Biochemist: The target is a pyridoxamine 5'-phosphate oxidase family protein from Georgenia yuyongxinii: MSIKVEVAELGAAMAEHDFAYLLSPGQERPHVVALVPRLVGGELVLDSPGRSALALAGDHPAVTLVFPPRQASGFTLIVDGVVRAVDAESDSSGVPTLTVVPAHAILHRPAVRTS

The binder is a nanobody, numbered sequentially along its chain: QVQLVESGGGLVQPGGSLRLSCAASGFTSKFSQRAWFRQAPGKEREGVSWLNGLSGSTTYVDSVKDRFTISRHNANNTVYLQMNMLKPEDTAIYYCAAARILLLGKAPEDFDYWGQGTQVTVSS

Where do they meet?

Structural biologist: At a target helix carrying Ala55 and Asp59, a strand from Val83 to Asp87, and nearby loops. The binder's CDR2 mainly faces the helix, and its CDR3 follows the strand. Every structure and every change in binding here is computed, not measured.

Biochemist: Is swapping the binder's phenylalanine 31 to tryptophan and leucine 104 to glutamate a gain or a loss?

Structural biologist: Seemingly a large loss, with no reliable pose predicted. Phe31 in CDR1 has no steady contact, but Leu104 in CDR3 rests on the target's Pro61 and Val83. A charge probably suits that nonpolar patch poorly, though either swap could be responsible.

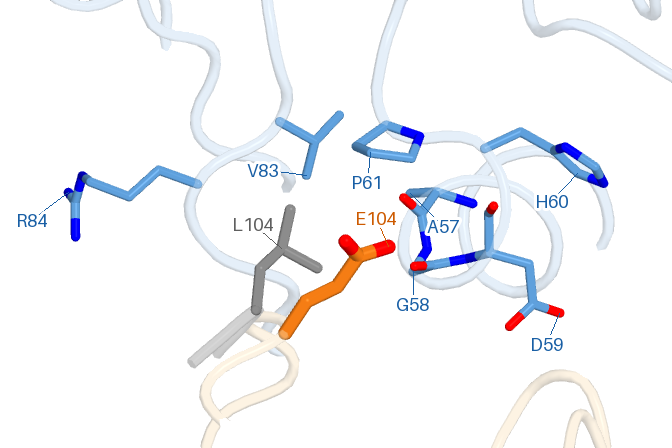
Leucine 104 to glutamate, overlaid on the earlier pose near Pro61 and Val83, with the old side chain gray, the new one orange and target residues blue. Throughout, dashed lines are the polar contacts of just the one model drawn; the text counts only contacts that most of the models share.

Biochemist: Does serine 55 to methionine push affinity up or down?

Structural biologist: Far down, in the prediction. The binder's Ser55 touches the target's Ala55 and hydrogen-bonds to Asp59. Methionine is longer and lacks the hydroxyl, which may explain why the mutant finds no convincing placement.

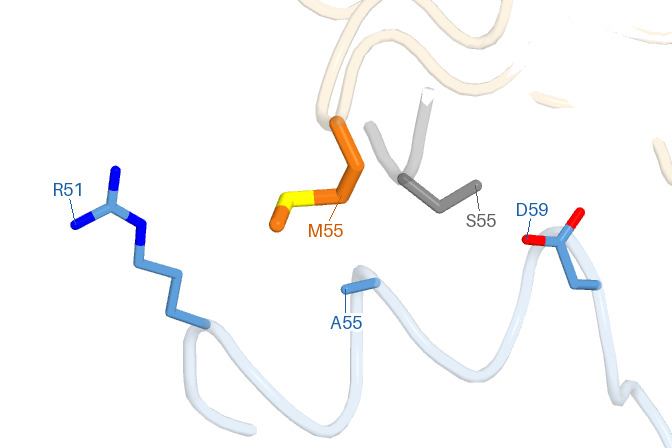
Serine 55 to methionine, with the target's Arg51, Ala55 and Asp59.

Biochemist: Do serine 29 to phenylalanine and isoleucine 101 to threonine leave binding intact?

Structural biologist: No, predicted binding is badly impaired and the pose uncertain. The binder's Ser29 only grazes the target's Glu89, while Ile101 lies against Ala85 and Asp87. Threonine offers less nonpolar surface there, but the new ring at 29 might also interfere.

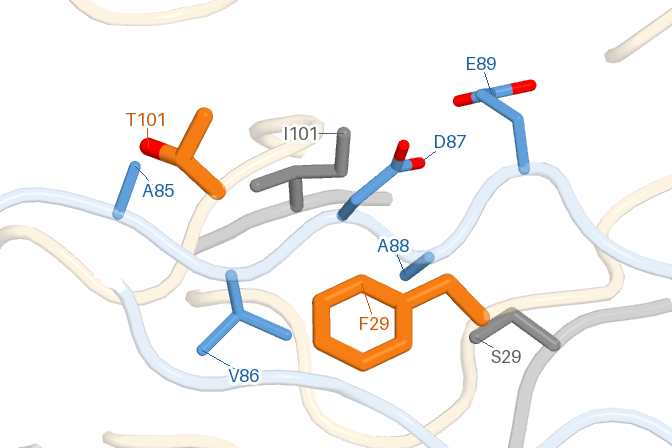
Serine 29 to phenylalanine and isoleucine 101 to threonine, with target residues Ala85 through Glu89.

Biochemist: What is the verdict on isoleucine 101 to leucine with leucine 103 to aspartate?

Structural biologist: Strongly unfavourable in the model, with no trustworthy pose. Both original side chains cover the target's Ala85. Leucine changes the branching, and aspartate brings charge to a methyl group, so either could spoil the packing.

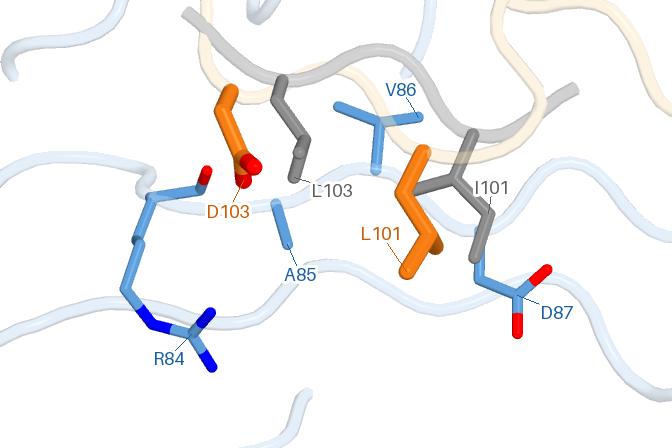
Isoleucine 101 to leucine and leucine 103 to aspartate, with target residues Arg84 through Asp87.

Biochemist: Serine 55 to glutamine plus arginine 100 to glutamine: gain or loss?

Structural biologist: A large predicted loss, without a settled pose. The binder's Arg100 forms salt bridges with the target's Asp87 and Asp91 and hydrogen-bonds to the Glu89 backbone. Glutamine removes that charge, and at 55 it may be too long to replace serine against Asp59.

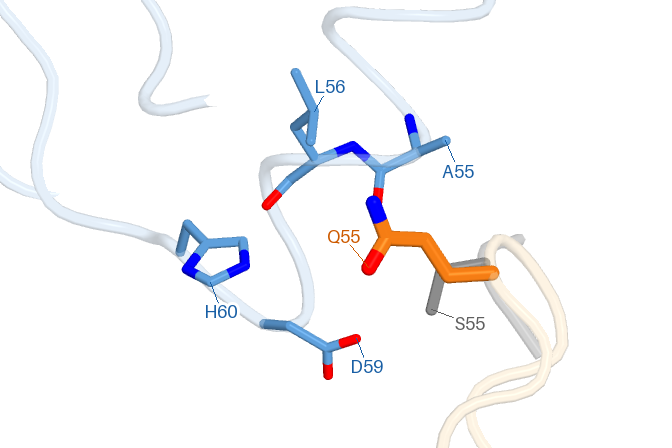
Serine 55 to glutamine, with the target's Ala55, Leu56, Asp59 and His60.

Biochemist: Which way do phenylalanine 31 to glutamate and arginine 100 to histidine move affinity?

Structural biologist: Sharply down, the model suggests, and the placement is unclear. Histidine is shorter than arginine and mostly neutral, so it probably cannot keep those salt bridges. Glutamate also adds negative charge near an acidic stretch of the target.

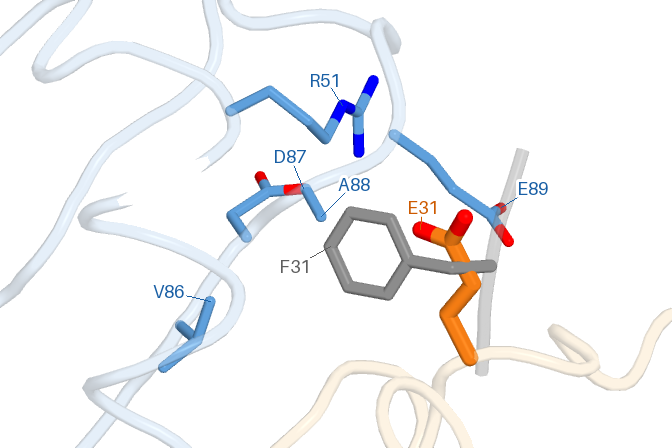
Phenylalanine 31 to glutamate, with the target's Arg51, Asp87 and Glu89.

Biochemist: Does binding survive leucine 102 to phenylalanine with leucine 104 to glycine?

Structural biologist: It is predicted to weaken, with no dependable pose. The binder's Leu102 pairs backbone to backbone with the target's Val86 and packs against it. A ring might disturb that pairing, while glycine gives up the side chain covering Pro61 and Val83.

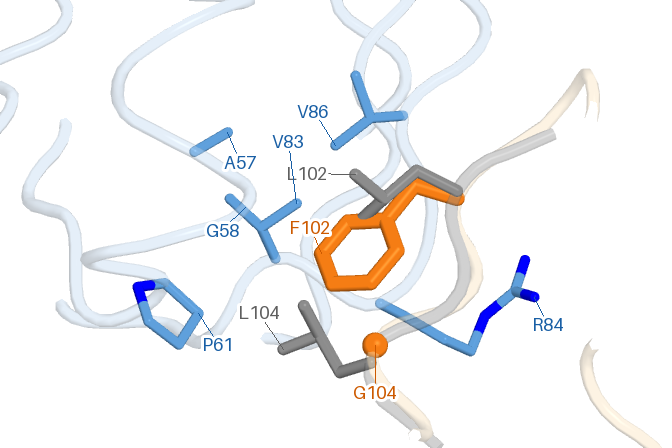
Leucine 102 to phenylalanine and leucine 104 to glycine, with the target's Pro61, Val83 and Val86.

Biochemist: How would you judge serine 29 to tyrosine with serine 57 to histidine?

Structural biologist: Unfavourable; computed binding falls and the pose is unresolved. The binder's Ser57 hydrogen-bonds to the target's Asp59, and Ser29 lies at the rim by Glu89. Either ring may be too bulky where a serine fits.

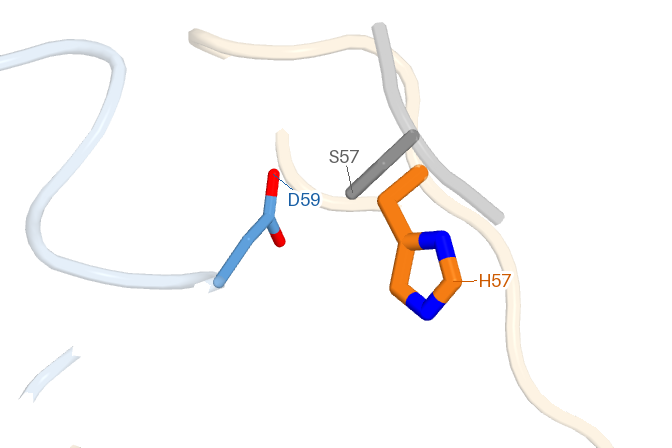
Serine 57 to histidine, with the target's Asp59.

Biochemist: Is glutamine 33 to alanine with leucine 104 to isoleucine a gain or a loss?

Structural biologist: A predicted gain, and this becomes the best design so far. Where leucine touches the target's Pro61 and Val83, isoleucine meets Gly58, Pro61 and Arg84, and its backbone hydrogen-bonds to that of Arg84. Beta-branched residues favour strand geometry, which could help. Position 33 makes no steady contact either way, but an indirect contribution remains possible.

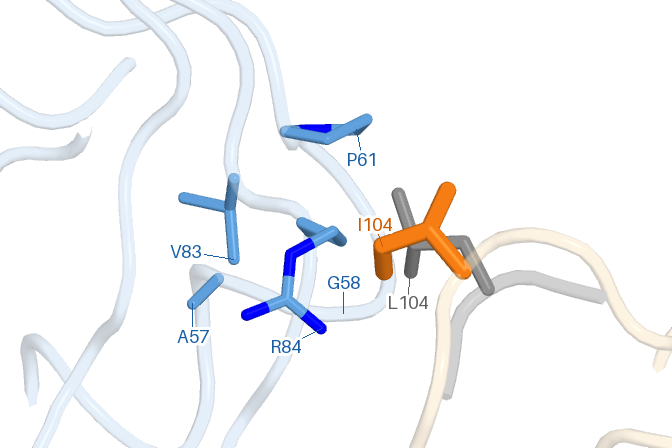
Leucine 104 to isoleucine, with the target's Gly58, Pro61, Val83 and Arg84.

Biochemist: On that new design, does serine 57 to glutamate raise or lower affinity?

Structural biologist: It lowers predicted affinity greatly. The serine's hydrogen bond to the target's Asp59 gives way to a carboxylate pressed against that aspartate, and the like charges presumably repel.

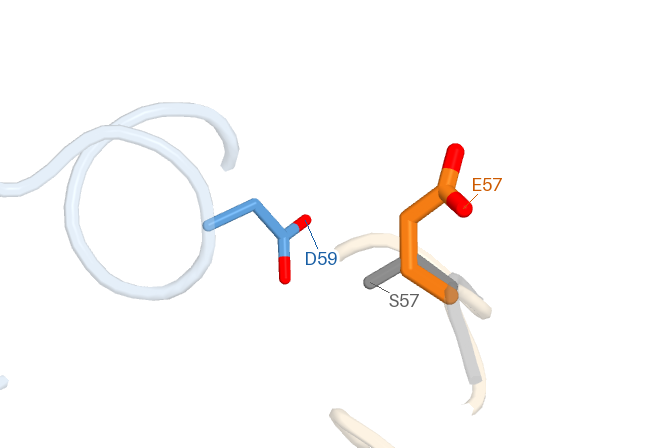
Serine 57 to glutamate, with the target's Asp59.

Biochemist: Does leucine 103 to tyrosine leave binding intact?

Structural biologist: Yes, and it improves predicted binding, so the swap joins the best design so far. Both side chains sit on the target's Ala85. The ring may cover it better, but no new contact explains the gain.

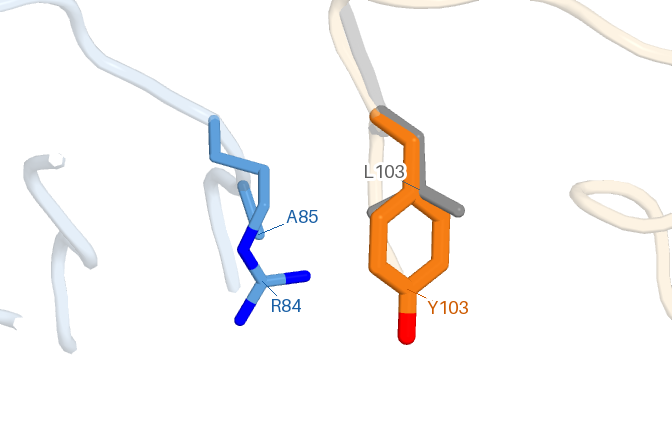
Leucine 103 to tyrosine, with the target's Arg84 and Ala85.

Biochemist: What verdict would you give serine 55 to arginine?

Structural biologist: Very unfavourable, as modelled. Arginine trades the hydrogen bond to the target's Asp59 for a salt bridge, yet the binder's Arg100 loses its bond to the Glu89 backbone. Taken with methionine and glutamine, this suggests that a long side chain fits poorly here, even with a complementary charge.

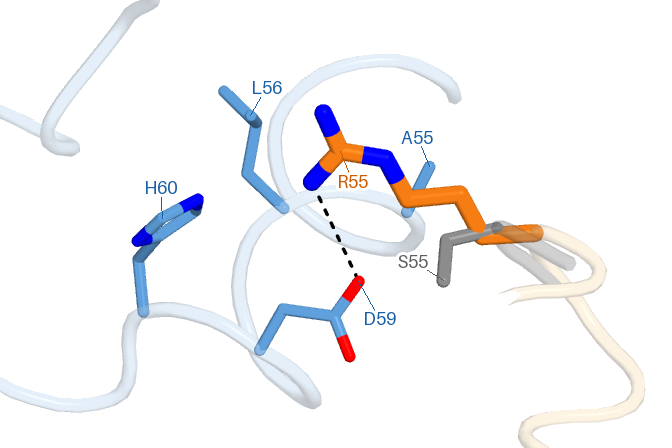
Serine 55 to arginine, with the target's Ala55, Asp59 and His60.

Biochemist: Do we gain or lose with serine 32 to proline and asparagine 52 to serine?

Structural biologist: We lose heavily in the prediction, and no clear pose emerges. The binder's Asn52 hydrogen-bonds to the target's Asp59, which serine may be too short to reach. Ser32 only brushes the target's Ala88, but proline could reshape CDR1.

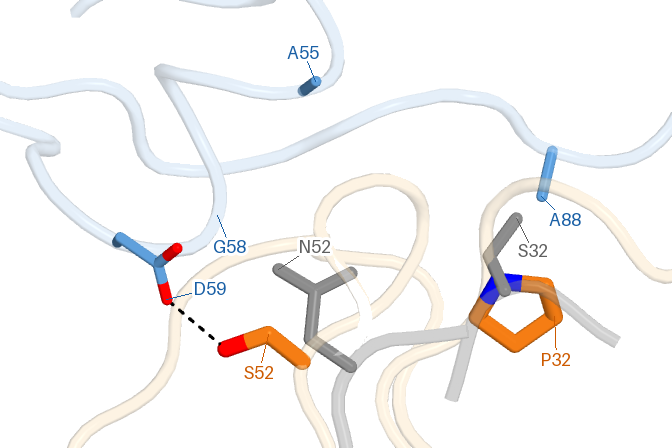
Serine 32 to proline and asparagine 52 to serine, with the target's Gly58, Asp59 and Ala88.

Biochemist: Do glycine 105 to aspartate and aspartate 110 to asparagine send affinity up or down?

Structural biologist: Up, by the computation, and both carry forward into the best design so far. Neither CDR3 position touches the target steadily before or after, though the binder's Ser29 gains a hydrogen bond to Glu89. The effect may be indirect, and I cannot credit either swap alone.

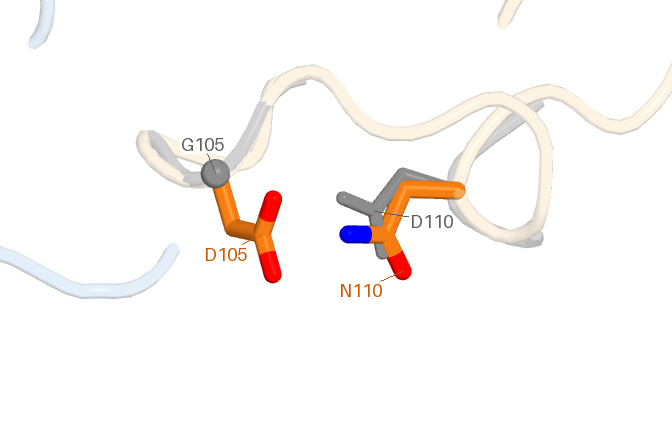
Glycine 105 to aspartate and aspartate 110 to asparagine, with no target residue near enough to draw.

Biochemist: Is binding preserved with serine 57 to threonine?

Structural biologist: Yes, predicted binding is essentially untouched, and serine stays. Threonine keeps the hydrogen bond to the target's Asp59 and adds packing against it, while the binder's Ser29 loses its bond to Glu89. A small hydroxyl side chain seems to be what suits position 57.

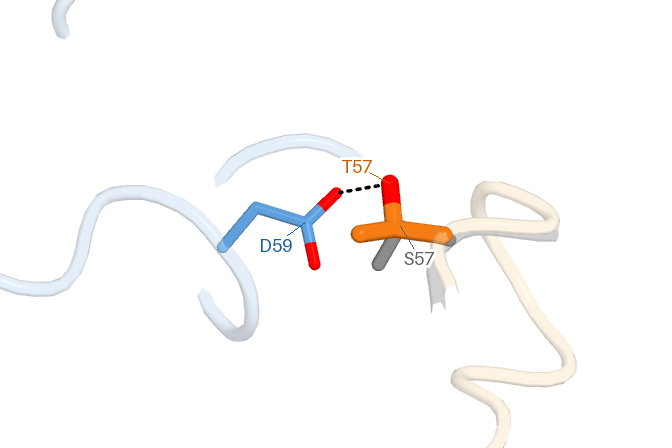
Serine 57 to threonine, with the target's Asp59.

Biochemist: And your verdict on leucine 54 to glutamate with isoleucine 101 to aspartate?

Structural biologist: Highly unfavourable in the model, which cannot place the mutant reliably. The binder's Leu54 nestles against the target's Val86 and Ala88, and Ile101 against Asp87. One swap puts charge on a nonpolar patch and the other sets acid beside acid, so both are plausible causes.

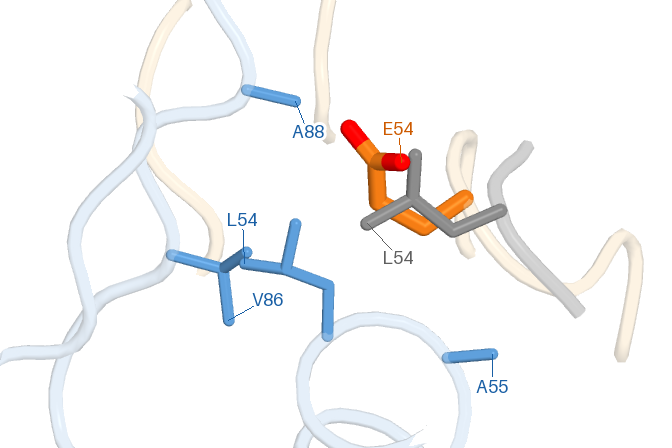
Leucine 54 to glutamate, with the target's Leu54, Ala55, Val86 and Ala88.

Biochemist: Is asparagine 52 to glutamine with isoleucine 104 to valine a gain or a loss?

Structural biologist: Seemingly a large loss in the prediction. Glutamine touches the target's Gly58 instead of bonding to Asp59. Valine keeps the backbone bond to Arg84 but loses Gly58 and Val83, both of which isoleucine reaches in the best design so far. The binder's Ser29 also lets go of Glu89, and its Leu54 of Val86. Side-chain length may matter at both swapped positions.

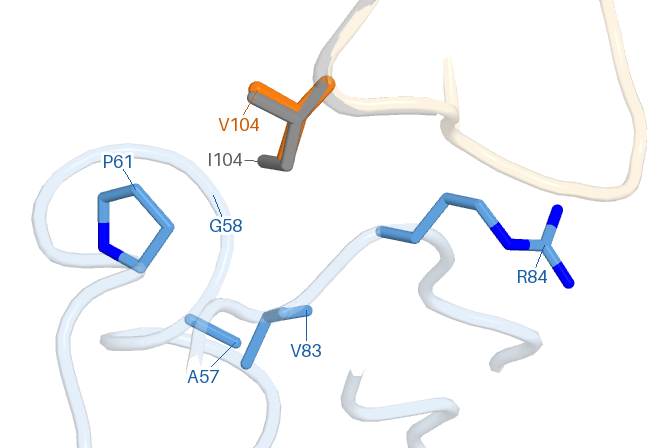
Isoleucine 104 to valine, with the target's Gly58, Pro61, Val83 and Arg84.

Biochemist: Which design is best overall?

Structural biologist: The one with Ala33, Tyr103, Ile104, Asp105 and Asn110, which has a confidently modelled interface and is predicted to bind far better than the start: QVQLVESGGGLVQPGGSLRLSCAASGFTSKFSARAWFRQAPGKEREGVSWLNGLSGSTTYVDSVKDRFTISRHNANNTVYLQMNMLKPEDTAIYYCAAARILYIDKAPENFDYWGQGTQVTVSS

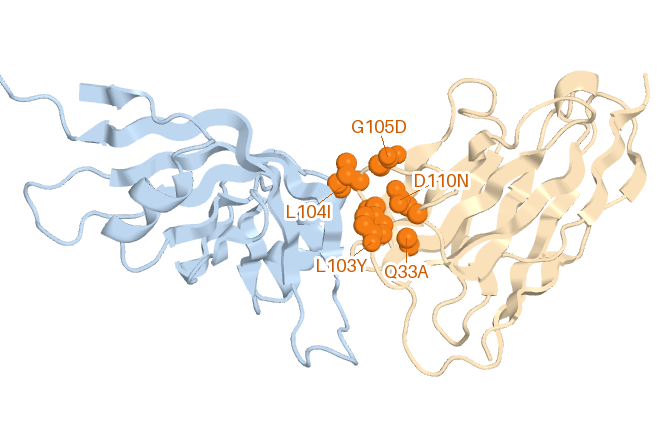
The final complex, with the target pale blue, the binder pale orange and side chains differing from the start as orange spheres.

Biochemist: So what does this target want from a binder?

Structural biologist: The predictions favor compact hydrogen-bond donors around the target's Asp59: the binder's Asn52, Ser55, and serine or threonine at 57. Along the target strand, they favor backbone pairing from Leu102 to Val86 and from Ile104 to Arg84, with Ile104 also filling the patch by Pro61 and Val83. Tyr103 covers Ala85, and the binder's Leu54 and Ile101 add nonpolar packing. At the acidic end, Arg100 supplies a positive charge for Asp87, and Ser29 bonds to Glu89.

They argue against long side chains at binder position 55, even a positive one, and against an acid at 57. Charging the nonpolar positions, shortening 104 or replacing Arg100 also looks risky, though that evidence comes only from paired swaps.